Student: The target is a glutaredoxin domain-containing protein from Vitis: MKCGITLTLFVLTASLCLPSSAAADHSSSDAAADFVKKTISSHKIAIFSKSYCPYCKRAKAVFKELNQVPYVVELDQREDGWNIQDALSGMVGRRTVPQVFINGKHIGGSDDTVEAYQSGDLAKLLGIAEEDSDDL

The starting nanobody is: QVQLQESGGGLVQPGGSLRLSCAASGDVSSIFQIGWYRQSPGKQRELVATIFRSGSTNHVYSVKGRFTISRENAKNAWYLQMNSLKPEDTGVYYCHAMLLSGSSSWGQGTQVTVSS

Co-folded model of the target and the binder:
Amino acid sequence: MKCGITLTLFVLTASLCLPSSAAADHSSSDAAADFVKKTISSHKIAIFSKSYCPYCKRAKAVFKELNQVPYVVELDQREDGWNIQDALSGMVGRRTVPQVFINGKHIGGSDDTVEAYQSGDLAKLLGIAEEDSDDL
Amino acid sequence: QVQLQESGGGLVQPGGSLRLSCAASGDVSSIFQIGWYRQSPGKQRELVATIFRSGSTNHVYSVKGRFTISRENAKNAWYLQMNSLKPEDTGVYYCHAMLLSGSSSWGQGTQVTVSS
């Protein structure tokens, strides 16, 4: 490593590091949007939630009934929770919680999730529905 | 497979109104969500409004109170009523269907131009 050689050139390397540091401080809204996109793409089921919210608890209970384990982001338990909620609202057009995603696709909030469960649509979206046999 | 056809775009003056239509054909019973998206020149395609099979709707903040997504079940058609149009609303508007299979379909888009 040429660390000893670059020590006196730290002005240049500090400048290169400053752009990286400035990019890290660029915008908390950009970081929140990236977090949302990564979360929904990395997990079969993602729920953006608040831990005290009855609607959020109802949505989680639906997945428990289906023996599914969602990845849950509790916005009220994060310092960046407001930024994440703001980024979500720009992506899905709602600021409410919960917001539910399956395989990267927005399924809706609590009422949408419950209705999808009751109709059998949710099992289809999860890929766990029995085949449509159309008994004759 | 679902096919979507948009219509109703055009040139309108600021403050004017347009109604976009999205007609669906094929396996329309498999549609879980319909959305309207728009793409302004040099920008990424962005959400405008969605409607779920349940009938619940979402509108992004920039259009809330001005645009209304709706469905006419008898016609397998969805609409975007656009009121109080602004130059910033100019773009290509796309109808999007998310299916129960998890796949998506897009229409070809309809141009909306808001200019005096």
């Amino acid at each position: 490593m040429k660390c000893g050689i670059t020590l006196t050139l730290f002005v240049l390397t500090a400048s290169l590091c400053l752009p990286s540091s400035a990019a890290a401080d660029h915008s908390s809204s950009d970081a929140a949007a990236d977090f949302v996109k990564k979360t929904i793409s990395s997990h079969k089921i993602a729920i953006f939630s608040k831990s005290y919210c009855p609607y959020c608890k109802r949505a989680k209970a639906v997945f428990k009934e289906l023996n599914q384990v969602p990845y849950v982001v509790e916005l009220d338990q994060r310092e960046d929770g407001w930024n994440i909620q703001d980024a979500l609202s720009g992506m899905v057009g709602r600021r409410t919680v919960p917001q539910v995603f399956i395989n990267g696709k927005h399924i809706g909030g609590s009422d949408d999730t419950v209705e999808a469960y009751q109709s059998g649509d949710l099992a289809k979206l999860l890929g766990i529905a029995e085949e449509d046999s159309d008994d004759l | 497979q679902v096919q979507l056809q948009e219509s109703g775009g055009g040139l309108v003056q600021p403050g004017g109104s347009l109604r976009l239509s999205c007609a669906a054909s094929g396996d329309v019973s498999s549609i879980f969500q319909i959305g309207w998206y728009r793409q302004s020149p040099g920008k990424q395609r962005e959400l405008v409004a969605t409607i779920f099979r349940s009938g619940s709707t979402n509108h992004v903040y920039s259009v809330k109170g001005r645009f209304t997504i709706s469905r006419e079940n008898a016609k397998n058609a969805w609409y975007l009523q656009m009121n109080s149009l602004k130059p910033e609303d100019t773009g290509v508007y796309y109808c999007h269907a998310m299916l129960l299979s998890g796949s998506s379909s897009w229409g070809q888009g309809t141009q909306v131009t808001v200019s005096s």

With each chain numbered sequentially, not by an antibody scheme, how does the binder sit?

Tutor: Every structure and outcome here comes from a computational model, and none is confirmed by experiment. In CDR1, F32 rests on the target's hydrophobic I107, A116 and L125. In CDR2, F52 covers target H106, I107, G108 and D112, while R53 forms a salt bridge with target D121. Binder S54, S56 and N58 supply hydrogen bonds around target R94 and D112. In CDR3, M98 and S104 meet target K105, and L100 lies against target D121 and L125. Framework L47 touches target V92.

Student: What do the binder mutations F32G and Q33K do?

Tutor: The variant ranks far lower than the start and cannot be placed reliably. Glycine removes the ring covering the target's hydrophobic patch, and lysine adds charge where Q33 only grazes target H106. Lost packing is a plausible cause, but the two effects are not separated.

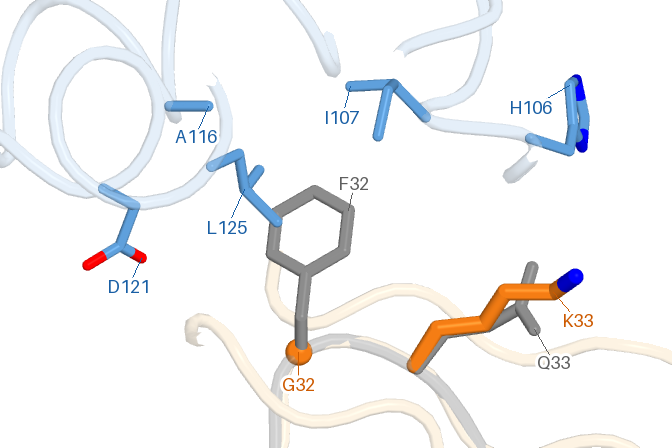
F32G and Q33K overlaid on the earlier pose, with old side chains gray, new ones orange and target H106, I107, A116, D121 and L125 blue. Throughout, dashed lines are the polar contacts of just the one model drawn; some don't hold up in repeat predictions, and the text doesn't count them.

Student: And N58R?

Tutor: It also ranks far lower, with no dependable pose. N58 fits against target G93 and R94 and hydrogen-bonds to R94. A longer, positive side chain may crowd that loop and repel its arginine.

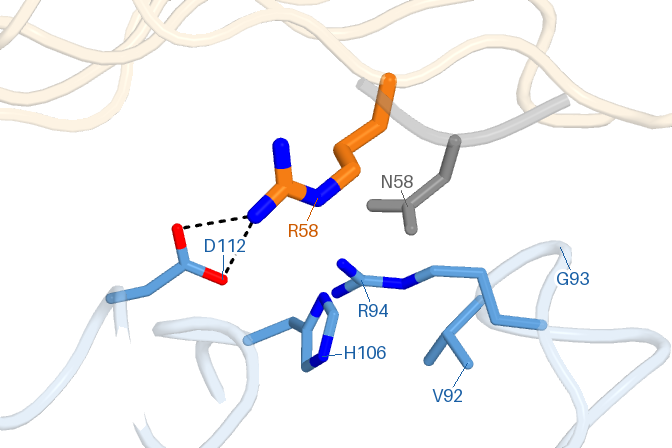
N58R beside target V92, G93, R94, H106 and D112.

Student: What about R53K, S56R and G102L together?

Tutor: This variant ranks higher and becomes the incumbent, the design that further mutations build on. Where S56 hydrogen-bonds to target R94 and D112, R56 forms salt bridges with D111, D112 and E115, an acidic cluster on a target helix. G102 hardly reaches target K105, whereas L102 nestles against target I102, N103, K105 and L125. K53 keeps the bridge to target D121. Both charge pairing and added packing probably help, though neither is isolated here.

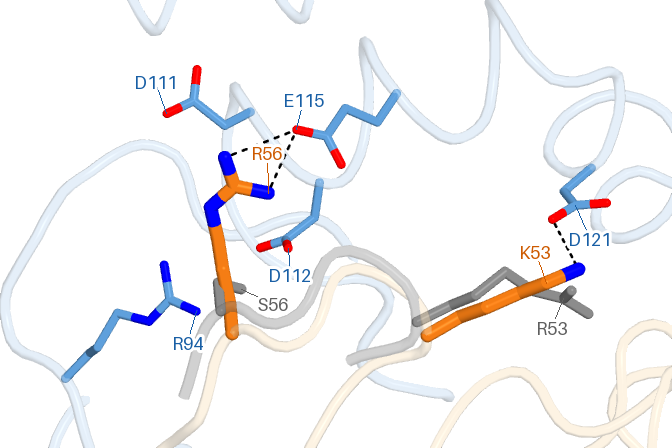
S56R and R53K with target R94, D111, D112, E115 and D121.

Student: How does S104Q fare?

Tutor: It is predicted to be neutral, so S104 stays. Glutamine lies against target K105, which the incumbent's serine only brushes. An extra contact need not improve a design.

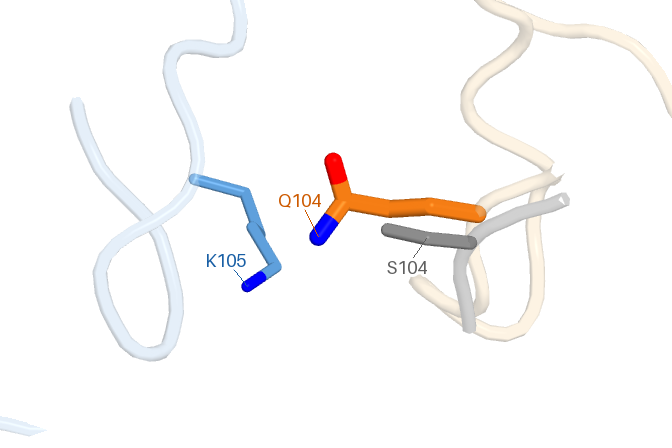
S104Q next to target K105.

Student: What happens with R56E?

Tutor: It is predicted to be strongly deleterious, and the binder's placement becomes uncertain. Glutamate cannot replace arginine's salt bridges to target D111, D112 and E115, and those acids would likely repel it.

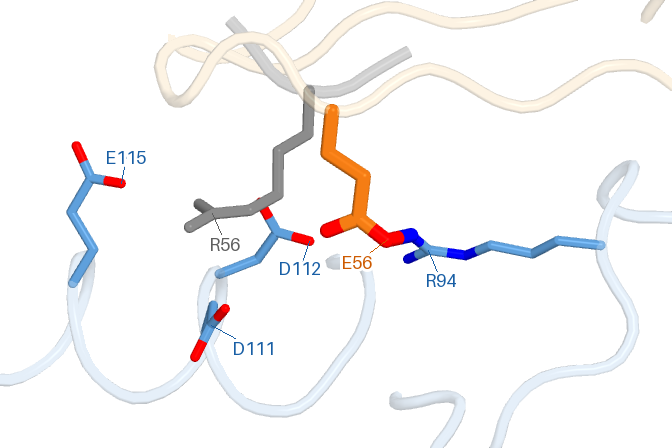
R56E with target R94, D111, D112 and E115.

Student: And F52Y?

Tutor: That ranks higher and is carried forward. The ring still lies on target I107, trading contact with H106 and G108 for D112. Tyrosine also hydrogen-bonds to target R94 and the backbone of I107. Nearby, binder S54 switches from target D112 to E115, and N58 loses its hydrogen bond to target R94. A ring with a hydroxyl seems to suit this partly polar surface.

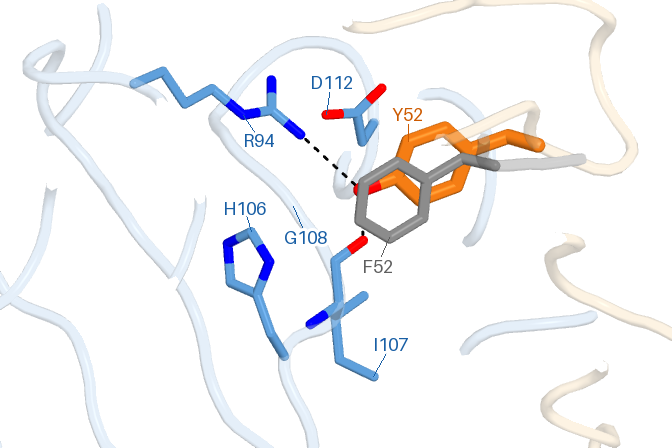
F52Y among target R94, H106, I107, G108 and D112.

Student: What comes of Q33V with M98L?

Tutor: The pair is predicted to be beneficial and joins the incumbent. Q33 skims target H106 and I107, while V33 has no lasting contact. L98 leans on target K105, as methionine does. Binder N58 and S104 regain hydrogen bonds to target R94 and K105, respectively. The contacts at the mutated positions do not explain the gain, and neither mutation can be credited alone.

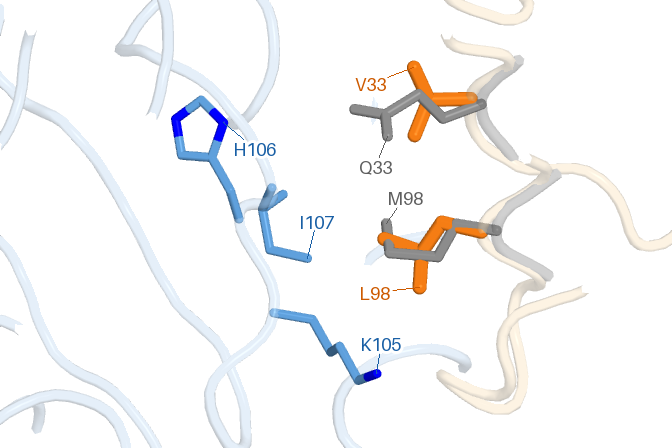
M98L and Q33V near target K105, H106 and I107.

Student: How about L98F?

Tutor: It ranks far lower. Phenylalanine keeps target K105 and reaches L125, but binder Y52 loses its bond to the target I107 backbone, S54 its bond to target E115, and L102 its contact with target I102. The larger ring may nudge the rest of the interface out of place.

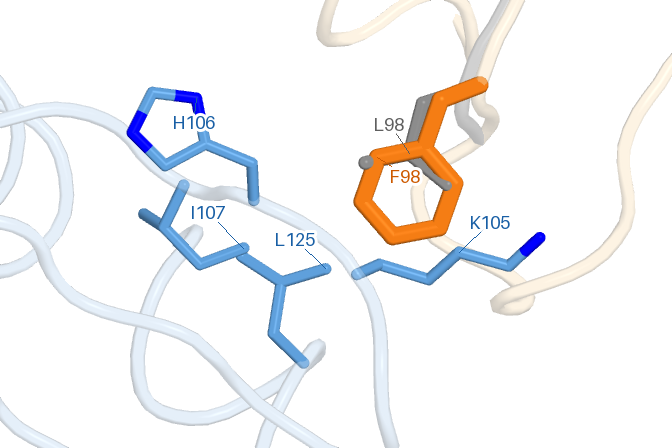
L98F with target K105, H106, I107 and L125.

Student: What does R56N do?

Tutor: This mutation is predicted to be strongly deleterious. Asparagine offers a hydrogen bond to target D112 in place of the salt bridges across the acidic cluster, and binder Y52 loses its bonds to target R94 and I107. Polarity without charge or reach appears insufficient.

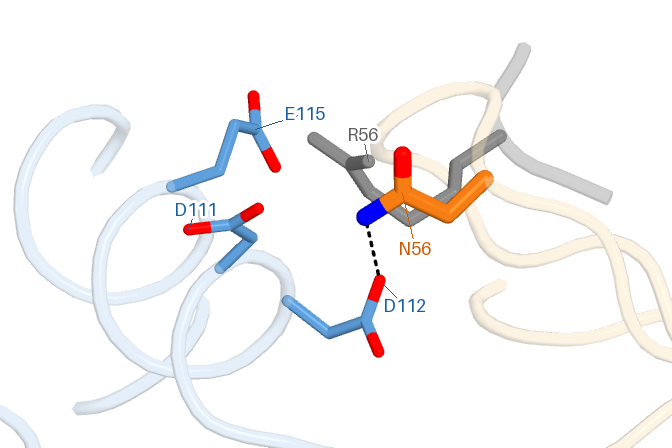
R56N beside target D111, D112 and E115.

Student: And R56K, N58V and L102G?

Tutor: Together they rank far lower, leaving no trustworthy pose. Lysine keeps the charge but lacks arginine's broad bonding group, valine cannot hydrogen-bond to target R94 through its side chain, and glycine gives up leucine's packing around target I102 and L125. Any of these could contribute.

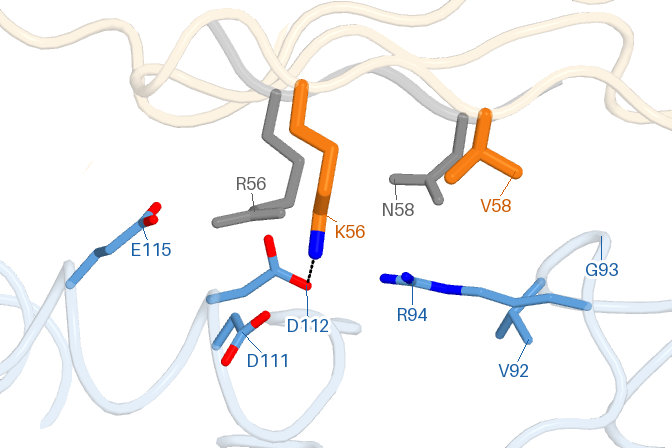
R56K and N58V with target V92, G93, R94, D111, D112 and E115.

Student: What about Y52D, L100I and L102Q?

Tutor: The variant ranks far lower, and the model cannot settle its position. Aspartate removes the ring from target I107 and brings negative charge near target D112. Isoleucine changes the shape facing target D121 and L125, while glutamine makes a packing side chain polar. Their individual costs are unknown.

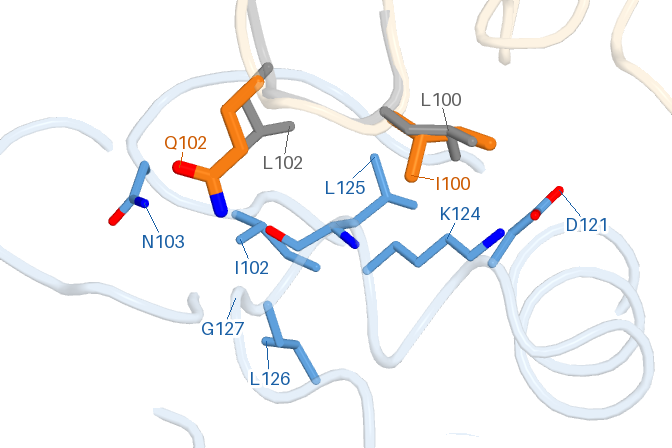
L102Q and L100I overlaid on the earlier pose, near target I102, N103, D121, K124 and L125.

Student: How do Y52S and L102A compare with the incumbent?

Tutor: They rank far below it, without a reliable arrangement. Both shrink side chains that fit against the target, Y52 at target I107 and L102 around target I102 and L125, so lost surface coverage is a reasonable inference.

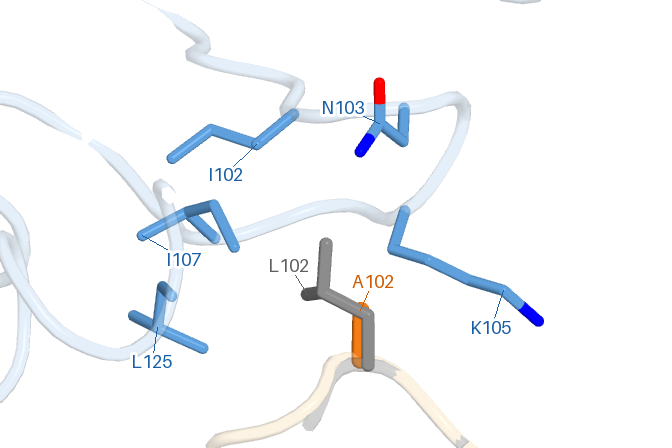
L102A overlaid on the earlier pose, with target I102, N103, K105, I107 and L125.

Student: And R56F with S104V?

Tutor: The combination is predicted to be strongly deleterious. F56 still touches target D111 but makes no salt bridges, and V104 loses serine's hydrogen bond to target K105. Binder Y52 and S54 also lose their bonds to target I107 and E115. Alongside R56N, this suggests that bulk is no substitute for charge.

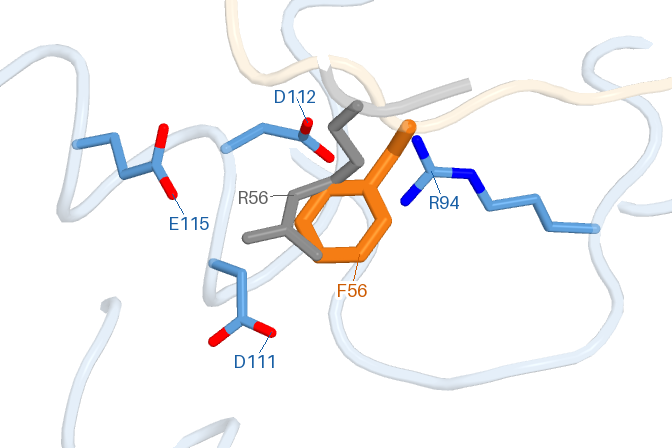
R56F with target R94, D111, D112 and E115.

Student: What happens with Y52F, L98F and L102F?

Tutor: This variant ranks far lower, and its pose is uncertain. It removes the hydroxyl that bonds to target R94 and I107, undoing a beneficial mutation, and includes L98F, which is deleterious alone. It therefore says little about L102F.

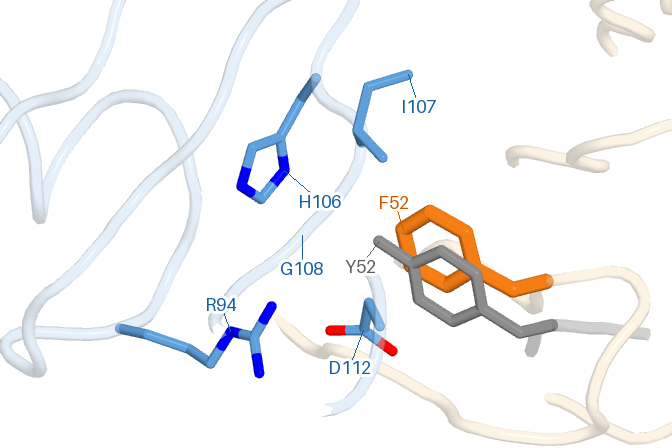
Y52F among target R94, H106, I107, G108 and D112.

Student: What of N58Y, L100D and L102F?

Tutor: They rank far lower, with no convincing placement. Aspartate puts a negative charge where L100 meets target D121 and L125, which is probably unfavorable. The new rings might also crowd target R94 and the surface around target I102.

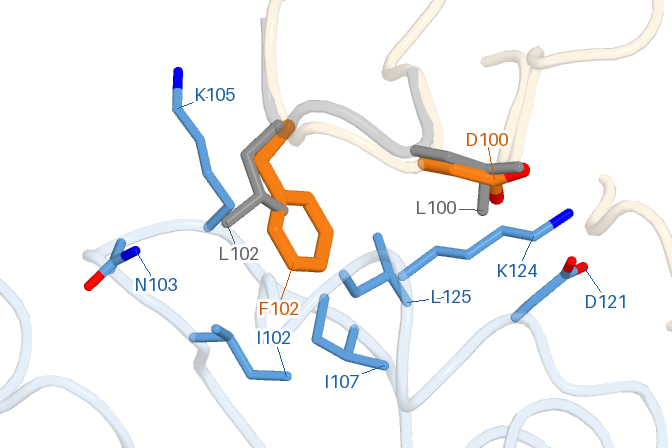
L102F and L100D overlaid on the earlier pose, near target I102, N103, K105, D121 and L125.

Student: How do F32M and Y52K fare?

Tutor: They are predicted to be strongly deleterious, and no clear pose emerges. Both aromatic rings on target I107 disappear, and lysine would place positive charge near target R94. Either mutation might account for the drop.

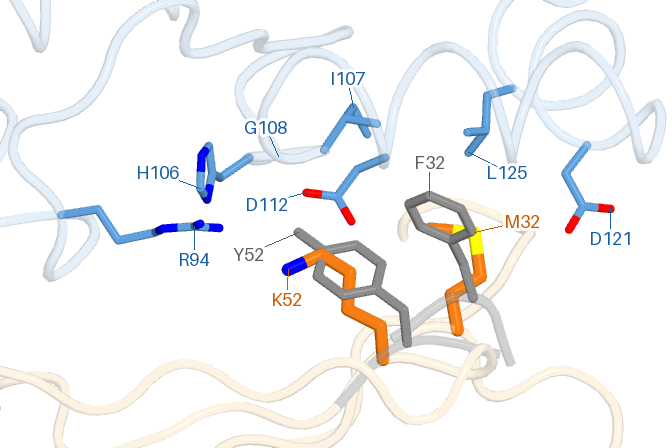
Y52K and F32M with target R94, H106, I107, D112, D121 and L125.

Student: And S29F with R56E?

Tutor: The variant ranks far lower. Binder position 29 makes no steady contact with either side chain. E56 finds a salt bridge with target R94 but sits close to the like charges of D111 and D112, and binder Y52 loses its bonds to target R94 and I107. R56E is the likelier cause, since it is deleterious alone in an earlier incumbent.

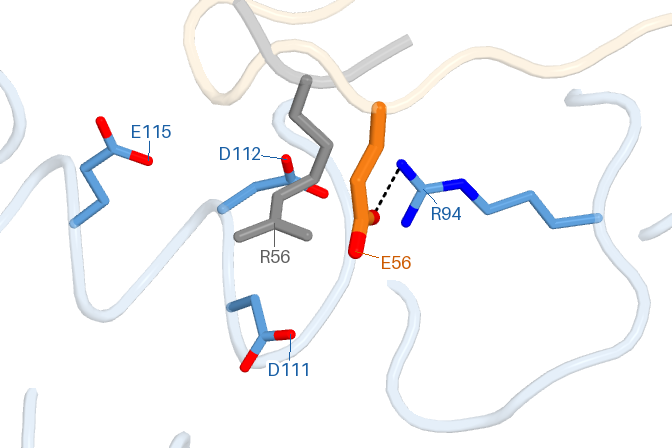
R56E beside target R94, D111, D112 and E115.

Student: Which design is best overall?

Tutor: The incumbent carrying Q33V, F52Y, R53K, S56R, M98L and G102L ranks far higher than the start and has a confidently predicted interface. Its sequence is: QVQLQESGGGLVQPGGSLRLSCAASGDVSSIFVIGWYRQSPGKQRELVATIYKSGRTNHVYSVKGRFTISRENAKNAWYLQMNSLKPEDTGVYYCHALLLSLSSSWGQGTQVTVSS

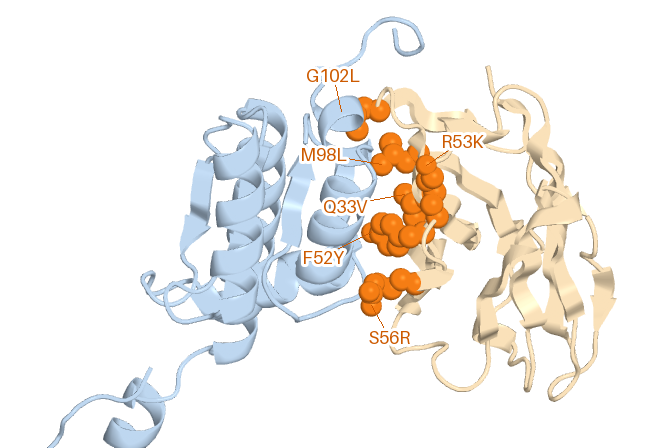
The whole final complex, with the target pale blue, the binder pale orange and side chains that differ from the start as orange spheres.

Student: So what does this target want from a binder?

Tutor: The predictions favor arginine at binder position 56, facing target D111, D112 and E115, and tyrosine at 52, covering target I107 while bonding to its backbone and to R94. At binder position 98, against target K105, they prefer leucine to phenylalanine. Single mutations support each of these choices.

They also favor keeping the binder's hydrophobic F32, L100 and L102 around target L125, though that evidence comes from combined mutations. Compact, polar N58 suits target R94, while binder K53, S54 and S104 pair with target D121, E115 and K105, respectively.

The predictions argue against acidic or uncharged replacements for binder R56, arginine at 58, a bulky ring at 98, and combinations that strip the rings from 32 and 52 or make the CDR3 leucines small or polar.